# Mutating an antibody Fv against a DUF1311 domain-containing protein

The target is a DUF1311 domain-containing protein, and the binder is an antibody Fv.

Target sequence: MRAYILTIALALSTSSSFAVSTCDSMPTKNQRMDCWSNLIGDYQREAEEYAFAVQESKKVPANVKHAVEEKHQAISNDANARCRKDELGYPENTCYIQQIQMFKDFTYKQTSKFGVPDKRLN

Starting design: VH: EVQLVESGGGLVKPGGSLRLSCAASGFTFYLYDMSWVRQTPEKRLEWVATISKGGDDTYFPDSVQGRFTISRDNAKNSLYLQMNSLRAEDTAVYYCARISSIFMSGGFDSWGQGTTVTVSS VL: DIVMTQTPLSLSVTPGQPASISCKSSQSLLSSDGRTYLNWYLQKPGQSPQLLIYLASRRFSGVPDRFSGSGSGTDFTLKISRVEAEDVGVYYCLQTLQSPRTFGGGTKVEIK

The two are predicted to dock like this:
């Protein structure tokens, strides 16, 4: 059911073009913006919980915790630097989500050997 | 780079009204809850208003509830504070502030330079 | 409303020496989610406030590691391990556990 992008639970780990199709098909500009805000909010929340799990770990070294925190705080700036801009001058929303997923990948690579649960897929 | 630029401050008599504006740039405005925070002449900081990213939910302390209205225009990257029935104690520098999404902390991670509101006879 | 009390009201520090600022809340800032909703800000002369510490102990991006926050429950401390000239200004704590968000009264830090 994750591949059926008719629901708010878009599994962008499976397809980013699917996510674009769902929110961008909304009839008004405000509805499209609300759709994207809610979807990105879910991804941001997931990233926050992953970063929090790292910070609460007793096994992750302090320098690794610091690197994860800095990477987490950098997501917005990274999107602004790396992403093509939409008509309003903002990073394209699918690219923004990709930056969040790259943070999750970074966090997995840095912390899985210390026993932090893999939170890339939710 | 995040930028928040306030405008619309000035001198107003008690009972008067004033509308503040904040122009946002350097971040995706409609993804963030936004606030107004004021600083009194005594340098005390006071939260004044919050609006949700979609604009549907607004929050105020008792000191301004019913007198102030917060709104946003996500297409124009703009935040507004309508202040009515102004009182001398509303005299302050008014800051536009972005609410942090980091670890759901709810703090203010970016502030404008402020605009001064003076309420005096 | 949660009352935030800061001490001292002002602090004069010799450059290179440590400084410690206290913030006390009228009730616990620890949420059921395991987070402690206490933030620290610095307002340098002629500037707007800037975030230093969030969730009691986490440094915001770009904040030097000489700044550290500690505490839980109702008692919180901001420490500067070696005060530098650019650290002068007014420090504020902020609770974000419940509405209304409330600030402490501020602590002015000066170089003697």
């Amino acid at each position: 059911m994750r591949a059926y992008i008719l629901t708010i639970a878009l599994a962008l780990s499976t397809s980013s073009s699917f996510a674009v199709s769902t929110c961008d098909s909304m009839p008004t500009k405000n509805q499209r913006m609300d759709c994207w805000s809610n979807l990105i909010g879910d991804y941001q929340r997931e990233a926050e919980e992953y970063a929090f799990a790292v910070q609460e770990s007793k096994k992750v070294p302090a320098n690794v915790k610091h690197a994860v925190e800095e990477k987490h705080q950098a997501i917005s700036n990274d999107a602004n630097a790396r992403c093509r801009k939409d008509e309003l001058g903002y990073p394209e929303n699918t690219c923004y989500i990709q930056q969040i997923q790259m943070f999750k990948d970074f966090t997995y690579k840095q912390t899985s050997k210390f026993g932090v649960p893999d939170k890339r897929l939710n | 780079e995040v930028q928040l630029v306030e405008s619309g401050g000035g001198l107003v008599k008690p009972g008067g009204s004033l509308r503040l504006s904040c122009a946002a740039s350097g971040f995706t405005f409609y993804l963030y809850d936004m606030s107004w925070v004021r600083q009194t002449p005594e340098k005390r900081l006071e939260w004044v208003a919050t609006i949700s990213k979609g604009g549907d939910d607004t929050y105020f302390p008792d000191s301004v509830q019913g007198r102030f209205t917060i709104s946003r225009d996500n297409a124009k990257n703009s935040l507004y504070l309508q202040m009515n029935s102004l009182r001398a104690e509303d005299t302050a520098v008014y800051y536009c502030a972005r609410i942090s999404s980091i670890f759901m902390s709810g703090g203010f991670d970016s502030w404008g330079q402020g605009t001064t509101v003076t309420v005096s006879s | 409303d949660i009352v935030m009390t800061q001490t001292p009201l002002s602090l004069s520090v010799t450059p290179g020496q440590p400084a410690s600022i206290s913030c006390k809340s009228s009730q616990s800032l620890l949420s059921s989610d395991g987070r402690t909703y206490l933030n620290w800000y610095l307002q340098k002369p002629g500037q707007s406030p800037q975030l230093l510490i969030y969730l009691a102990s986490r440094r915001f991006s770009g904040v030097p590691d000489r700044f550290s926050g500690s505490g839980s429950g109702t008692d919180f401390t901001l420490k500067i391990s070696r005060v530098e000239a650019e650290d002068v200004g007014v420090y504020y704590c902020l609770q974000t556990l419940q509405s209304p968000r409330t600030f402490g009264g501020g602590t002015k830090v000066e170089i003697k």

Residues are numbered sequentially along each chain, without an antibody numbering scheme, and binder residues are labelled heavy or light. All structures and outcomes here are computed rather than measured, so any statement about binding is a prediction from the modelled interface.

The starting design sits on a mostly helical surface. In CDR-H1, heavy T28 and Y30 lie against target loop residue Y90, as does heavy N77 from the framework. Heavy Y30 also meets target M33 and S37 and hydrogen-bonds to N93, while heavy L31 covers target S37, I40 and Y96. From CDR-H3, heavy F103 reaches target A51, F52, E69 and H72. Light R35 and R58 form salt bridges with target E49 and E56, respectively, and light Y54, R59 and S61 gather around target Q73. Each mutant is built on the template, meaning the best design so far, and compared with it.

Mutant 1. Light R58H comes out behind in the prediction. In the template, this CDR-L2 arginine lies along target Q55 and pairs with E56. Histidine is shorter and mostly uncharged, so it probably cannot replace that salt bridge, although the mutant's pose is too uncertain to show its contacts. Arginine stays.

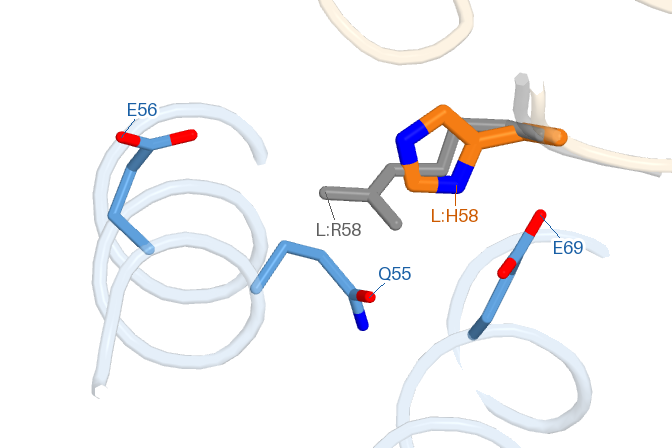
Light R58H beside target Q55, E56 and E69, with the old side chain in gray, the new one in orange and target residues in blue. Here and below, any dashes link polar atoms that lie close in one sampled model; some don't hold up in repeat predictions, and the text doesn't count them.

Mutant 2. With heavy Y30Q, the modelled interface deteriorates sharply. The tyrosine spans target M33, S37 and Y90 while hydrogen-bonding to N93. Glutamine can form hydrogen bonds too, but it lacks the broad ring that likely holds this patch together. No reliable placement emerges for the mutant, and the template stands.

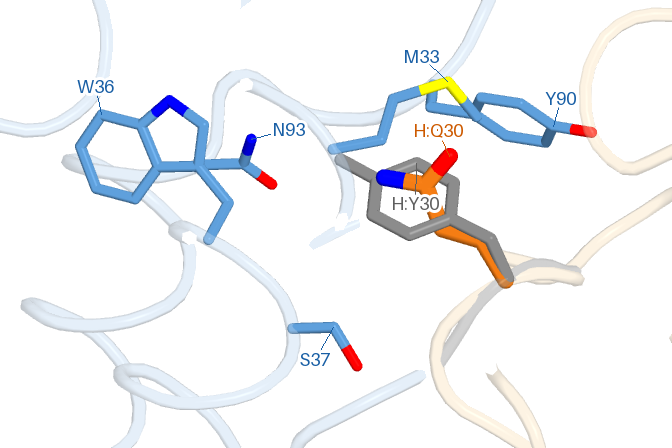
Heavy Y30Q, overlaid on the template's pose, with target M33, S37, Y90 and N93.

Mutant 3. Heavy G26E + light R35Y is inferior by the score. Heavy G26 only grazes target N80, whereas light R35, in CDR-L1, pairs with target E49 and rests against F52. Tyrosine could plausibly lie against F52 but cannot supply the charge. With two mutations and an unresolved pose, neither can be singled out, and both are dropped.

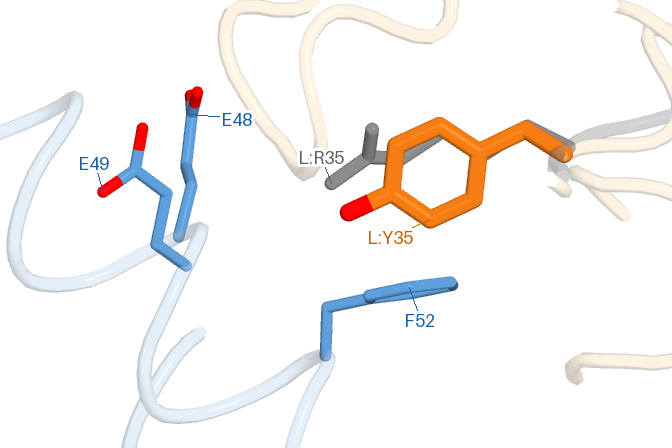
Light R35Y near target E48, E49 and F52.

Mutant 4. Light R35E is computed to be strongly unfavorable. It puts a negative charge where the arginine paired with target E49, with target E48 also nearby. The model gives no dependable contacts, but trading attraction for repulsion is a likely explanation. The arginine is retained.

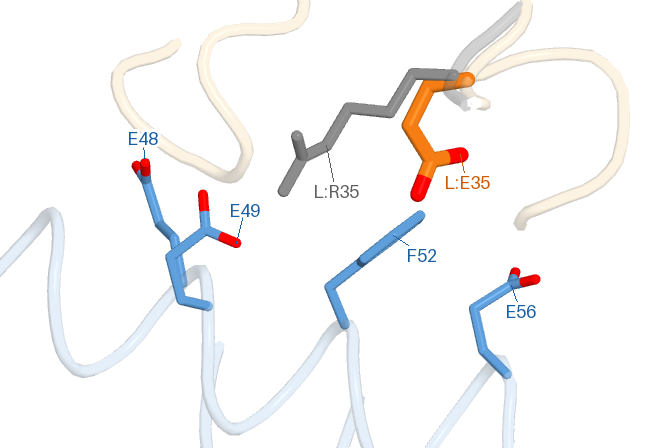
Light R35E, superimposed on the template's pose, with target E48, E49, F52 and E56.

Mutant 5. The prediction puts heavy T28L behind the template. Threonine sits against the ring of target Y90. Leucine offers more nonpolar surface, but it is also bulkier and may fit poorly beside this loop. The mutant's position on the target is uncertain, and threonine remains.

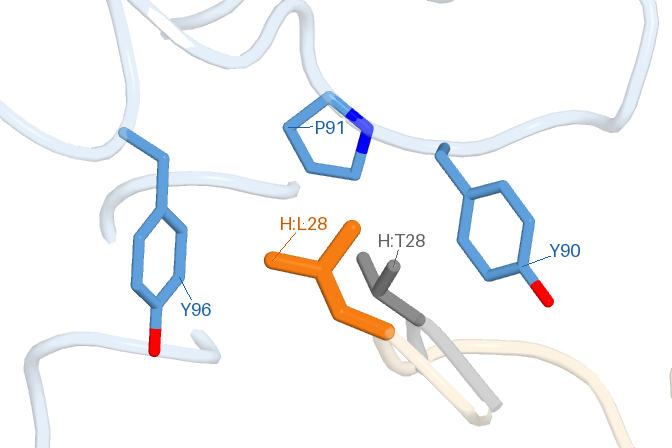
Heavy T28L next to target Y90, P91 and Y96.

Mutant 6. Heavy I99P is computed to be unfavorable. This isoleucine, at the base of CDR-H3, makes no consistent contact with the target, and the mutant has no trustworthy pose, so contacts do not explain the result. Proline restricts the backbone and might disturb the loop that presents heavy F103. The mutation is discarded.

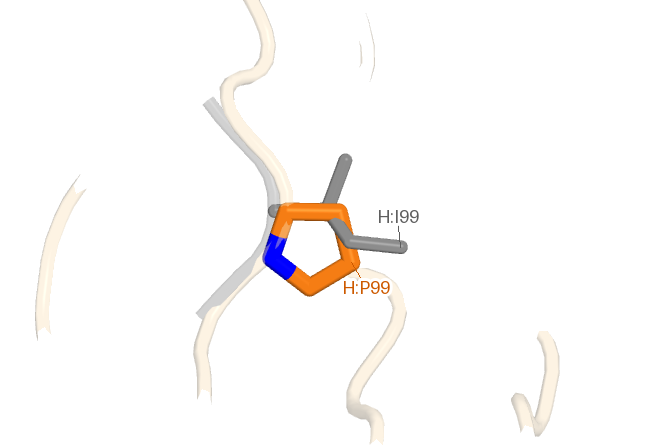
Heavy I99P, with no target residue close enough to be drawn.

Mutant 7. Light S61N + light T96S comes out ahead in the prediction. In CDR-L2, light S61 touches target Q73 and makes a backbone hydrogen bond to it. Asparagine keeps both interactions, and also lies against target E70 and hydrogen-bonds to its backbone. Elsewhere, heavy F29 gains contact with target Y90. Light position 96, in CDR-L3, has no lasting target contact with either side chain. The longer reach of the amide is thus the likelier cause, though this pair alone cannot establish that. Both mutations enter the template.

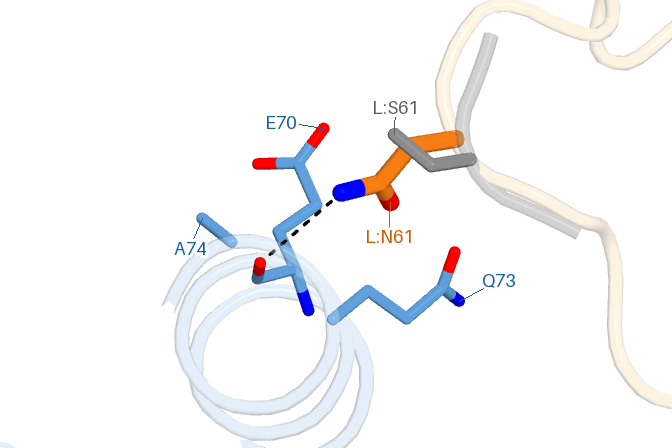
Light S61N beside target E70, Q73 and A74.

Mutant 8. Heavy Y30R + light N61S is far inferior by the score. The mutant gives up the tyrosine that meets target M33, Y90 and N93, along with the asparagine that reaches target E70. Either loss could matter, and the pose is too poorly defined to separate them. Neither mutation is kept.

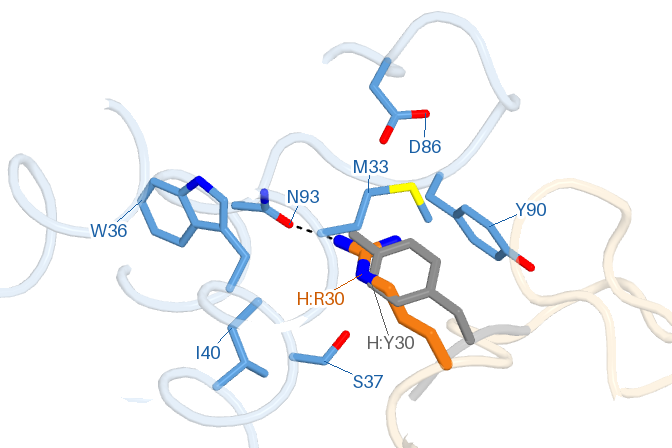
Heavy Y30R among target M33, W36, S37, Y90 and N93.

Mutant 9. The modelled interface deteriorates with heavy T28E. Glutamate leaves target Y90, lies against P91 and Y96, and hydrogen-bonds to S76 and N80. Heavy N74 also gains a hydrogen bond to target D34, and light R58 a salt bridge with target E56. Against this, heavy F29 loses target Y90, heavy Y32 its hydrogen bond to target S76, and heavy F103 its backbone hydrogen bond to target E48. The longer side chain seems to shift the fit, a reminder that new hydrogen bonds need not bring a net gain. Threonine stays.

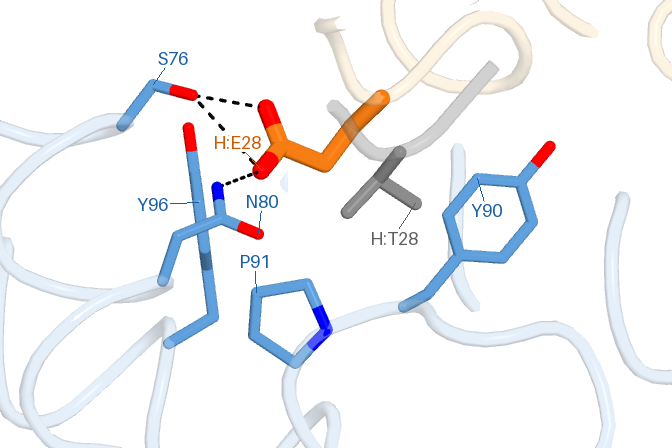
Heavy T28E with target S76, N80, Y90, P91 and Y96.

Mutant 10. Light R35S falls behind in the prediction. Serine is neutral and probably too short to reach either target E49 or F52, the arginine's partners, though the model cannot place this mutant with confidence. The result suggests that the arginine contributes something of its own, since even a replacement with no repelling charge does worse. The template is unchanged.

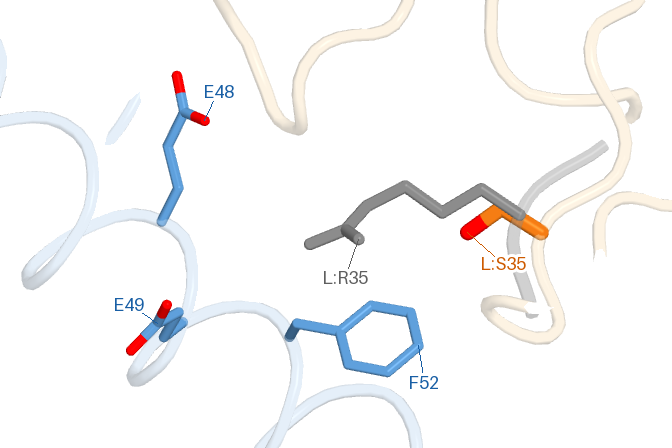
Light R35S near target E48, E49 and F52.

Mutant 11. For heavy I102R, the computed outcome is very unfavorable. This CDR-H3 isoleucine only brushes target E48 and H72. Arginine might seem a natural partner for E48, but target R45 is also close, and a charged group may be hard to accommodate here. Without a reliable pose, that remains conjecture, and the mutation is set aside.

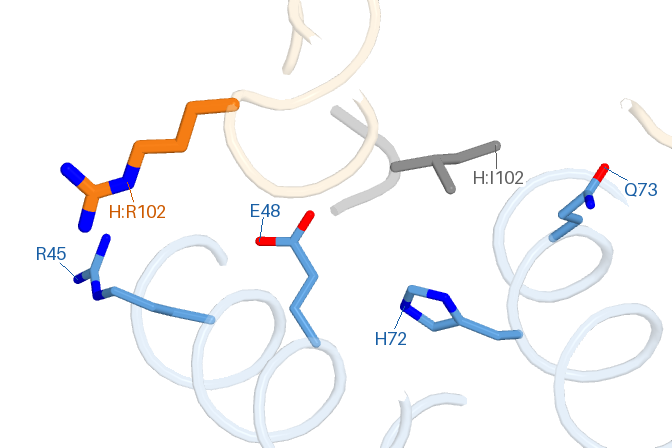
Heavy I102R, laid over the template's pose, with target R45, E48, H72 and Q73.

Mutant 12. With heavy I102F, the modelled interface improves. Where isoleucine made only glancing contact, phenylalanine settles against target Q44 and I75, and a backbone hydrogen bond forms with target H72. A large nonpolar ring apparently fills the space between these helical segments better. The gain comes despite the loss of the same heavy F29, Y32 and F103 contacts as in mutant 9, so those losses alone probably do not explain that earlier result. Heavy F102 joins the template.

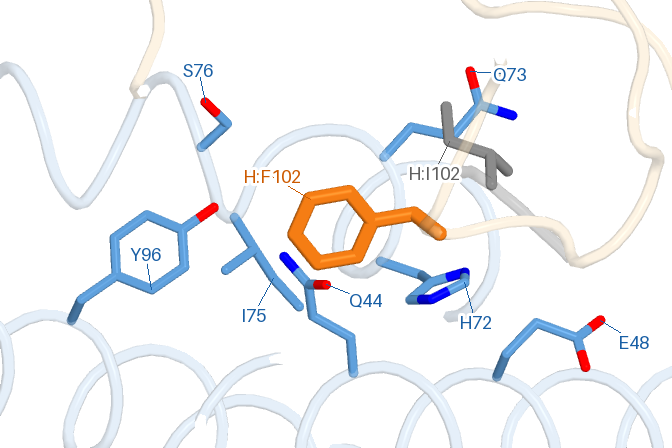
Heavy I102F among target Q44, E48, H72 and I75.

Mutant 13. Heavy F102H + light D33H comes out far behind in the prediction. Histidine puts a smaller, more polar ring where phenylalanine met target Q44 and I75, while light D33, in CDR-L1, had only skimmed target F52. A preference for a nonpolar ring at heavy 102 would fit, but the pose is unresolved and the light-chain mutation may share the responsibility. Both are dropped.

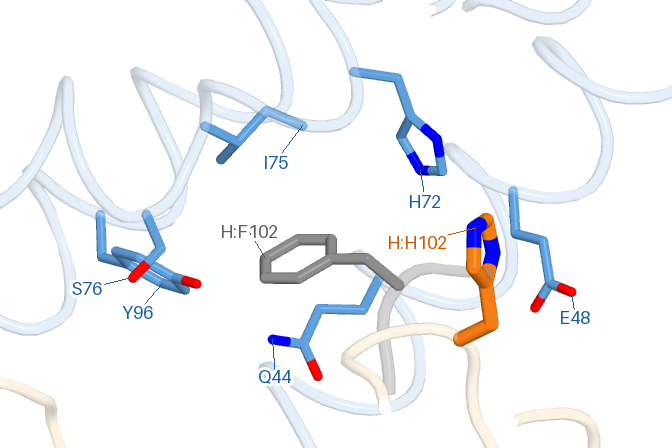
Heavy F102H beside target Q44, H72 and I75.

Mutant 14. Light N61S, this time alone, is markedly inferior by the score. Serine still touches target Q73 and keeps the backbone hydrogen bond, but it loses the asparagine's further hydrogen bond to Q73 and all contact with target E70. Heavy F103 regains its backbone hydrogen bond to target E48, which does not make up the difference. Because light S96 is still present, this reversal isolates the asparagine and supports it as the useful mutation in mutant 7. Light N61 is retained.

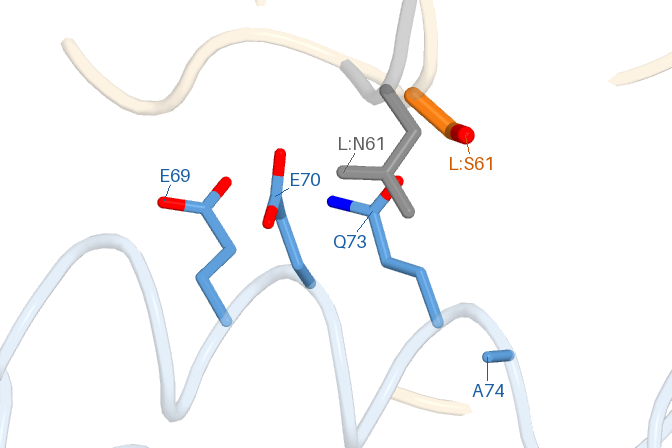
Light N61S with target E69, E70, Q73 and A74.

Mutant 15. Light Y54F is computed to be favorable. This framework tyrosine, just before CDR-L2, hydrogen-bonds to target E69 and Q73. Phenylalanine gives up those bonds and rests its ring against Q73, while light R58 gains a salt bridge with target E48. Burying a hydroxyl costs its interactions with water, so the tyrosine's bonds may have been worth little, and removing the group may let neighboring side chains rearrange. Light F54 is carried forward.

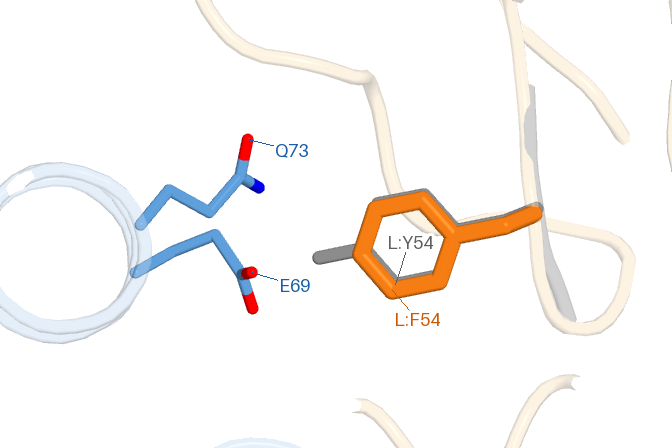
Light Y54F next to target E69 and Q73.

Mutant 16. Heavy T28M makes the modelled interface deteriorate greatly. Methionine keeps the threonine's contact with target Y90 and extends to P91 and Y96. Farther away, however, heavy F102 loses target Q44, and light R35 and R58 both lose their salt bridges with target E48. As with leucine and glutamate, a larger side chain does worse here, perhaps because it nudges the whole Fv out of position. The template keeps threonine.

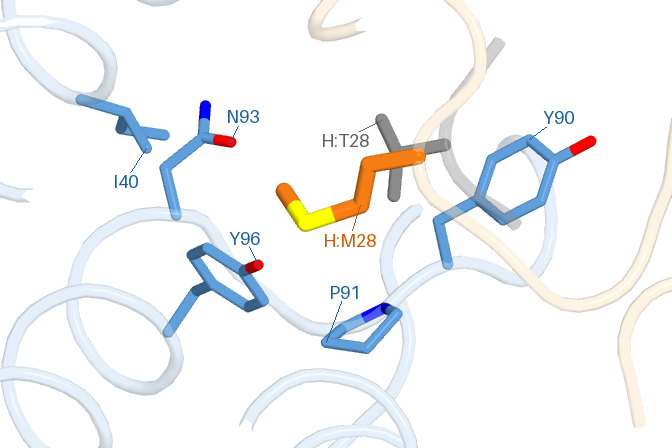
Heavy T28M beside target Y90, P91 and Y96.

Mutant 17. The prediction leaves heavy Y30L + heavy G54H far behind. Leucine lacks both the ring that covers target M33 and S37 and the hydroxyl suited to bonding with N93. Histidine adds bulk in CDR-H2, where glycine only just reaches target D34. No dependable pose shows which matters more, although the outcome agrees with the other replacements of heavy Y30. Neither mutation is adopted.

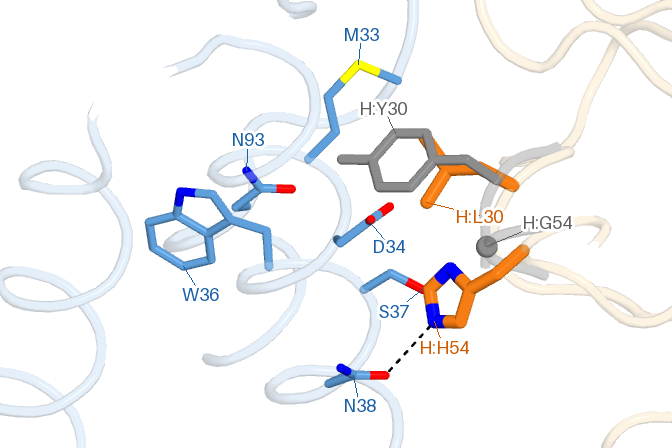
Heavy Y30L + heavy G54H with target M33, D34, S37 and N93.

The best design overall is mutant 15, which carries heavy I102F + light Y54F + light S61N + light T96S. It is far superior to the starting design by the score, and its interface is predicted with confidence.

Final design: VH: EVQLVESGGGLVKPGGSLRLSCAASGFTFYLYDMSWVRQTPEKRLEWVATISKGGDDTYFPDSVQGRFTISRDNAKNSLYLQMNSLRAEDTAVYYCARISSFFMSGGFDSWGQGTTVTVSS VL: DIVMTQTPLSLSVTPGQPASISCKSSQSLLSSDGRTYLNWYLQKPGQSPQLLIFLASRRFNGVPDRFSGSGSGTDFTLKISRVEAEDVGVYYCLQSLQSPRTFGGGTKVEIK

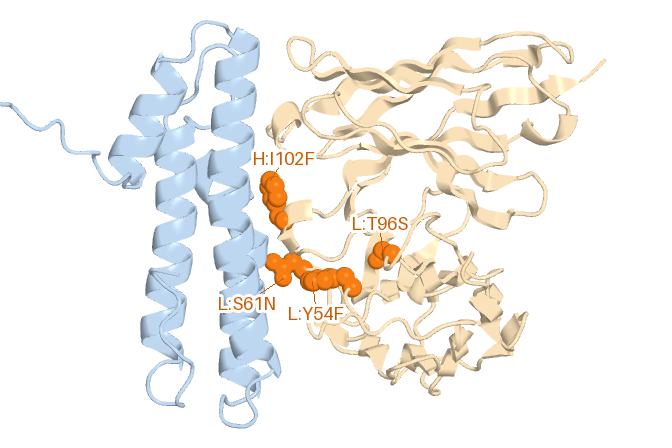
The whole final complex, with the target in pale blue, the binder in pale orange and the side chains that differ from the start as orange spheres.

Against this target, the predictions favor an aromatic tyrosine at heavy 30, covering target M33 and S37 and bonding to N93, and a compact threonine at heavy 28 beside target Y90. At heavy 102 they favor a large nonpolar ring, which lies against target Q44 in the final model. Heavy K53, L31, N77, F103 and M104 also contact the target, but no mutant tests them.

On the light chain, the predictions favor long, positive side chains facing the target's glutamates: light R35 pairs with target E48 and E49, and light R58 ends up paired with target E48 and E69. Around target Q73, they favor a ring without a hydroxyl at light 54 and an amide at light 61 that can reach the backbone of target E70. Light S96 has no demonstrated role.

The changes to avoid, by the same predictions, are larger side chains at heavy 28, loss of the heavy 30 tyrosine, proline at heavy 99, arginine at heavy 102, a return to serine at light 61, and removal of the charge at light 35 or 58. Reversing the charge at light 35 is especially unfavorable in the model.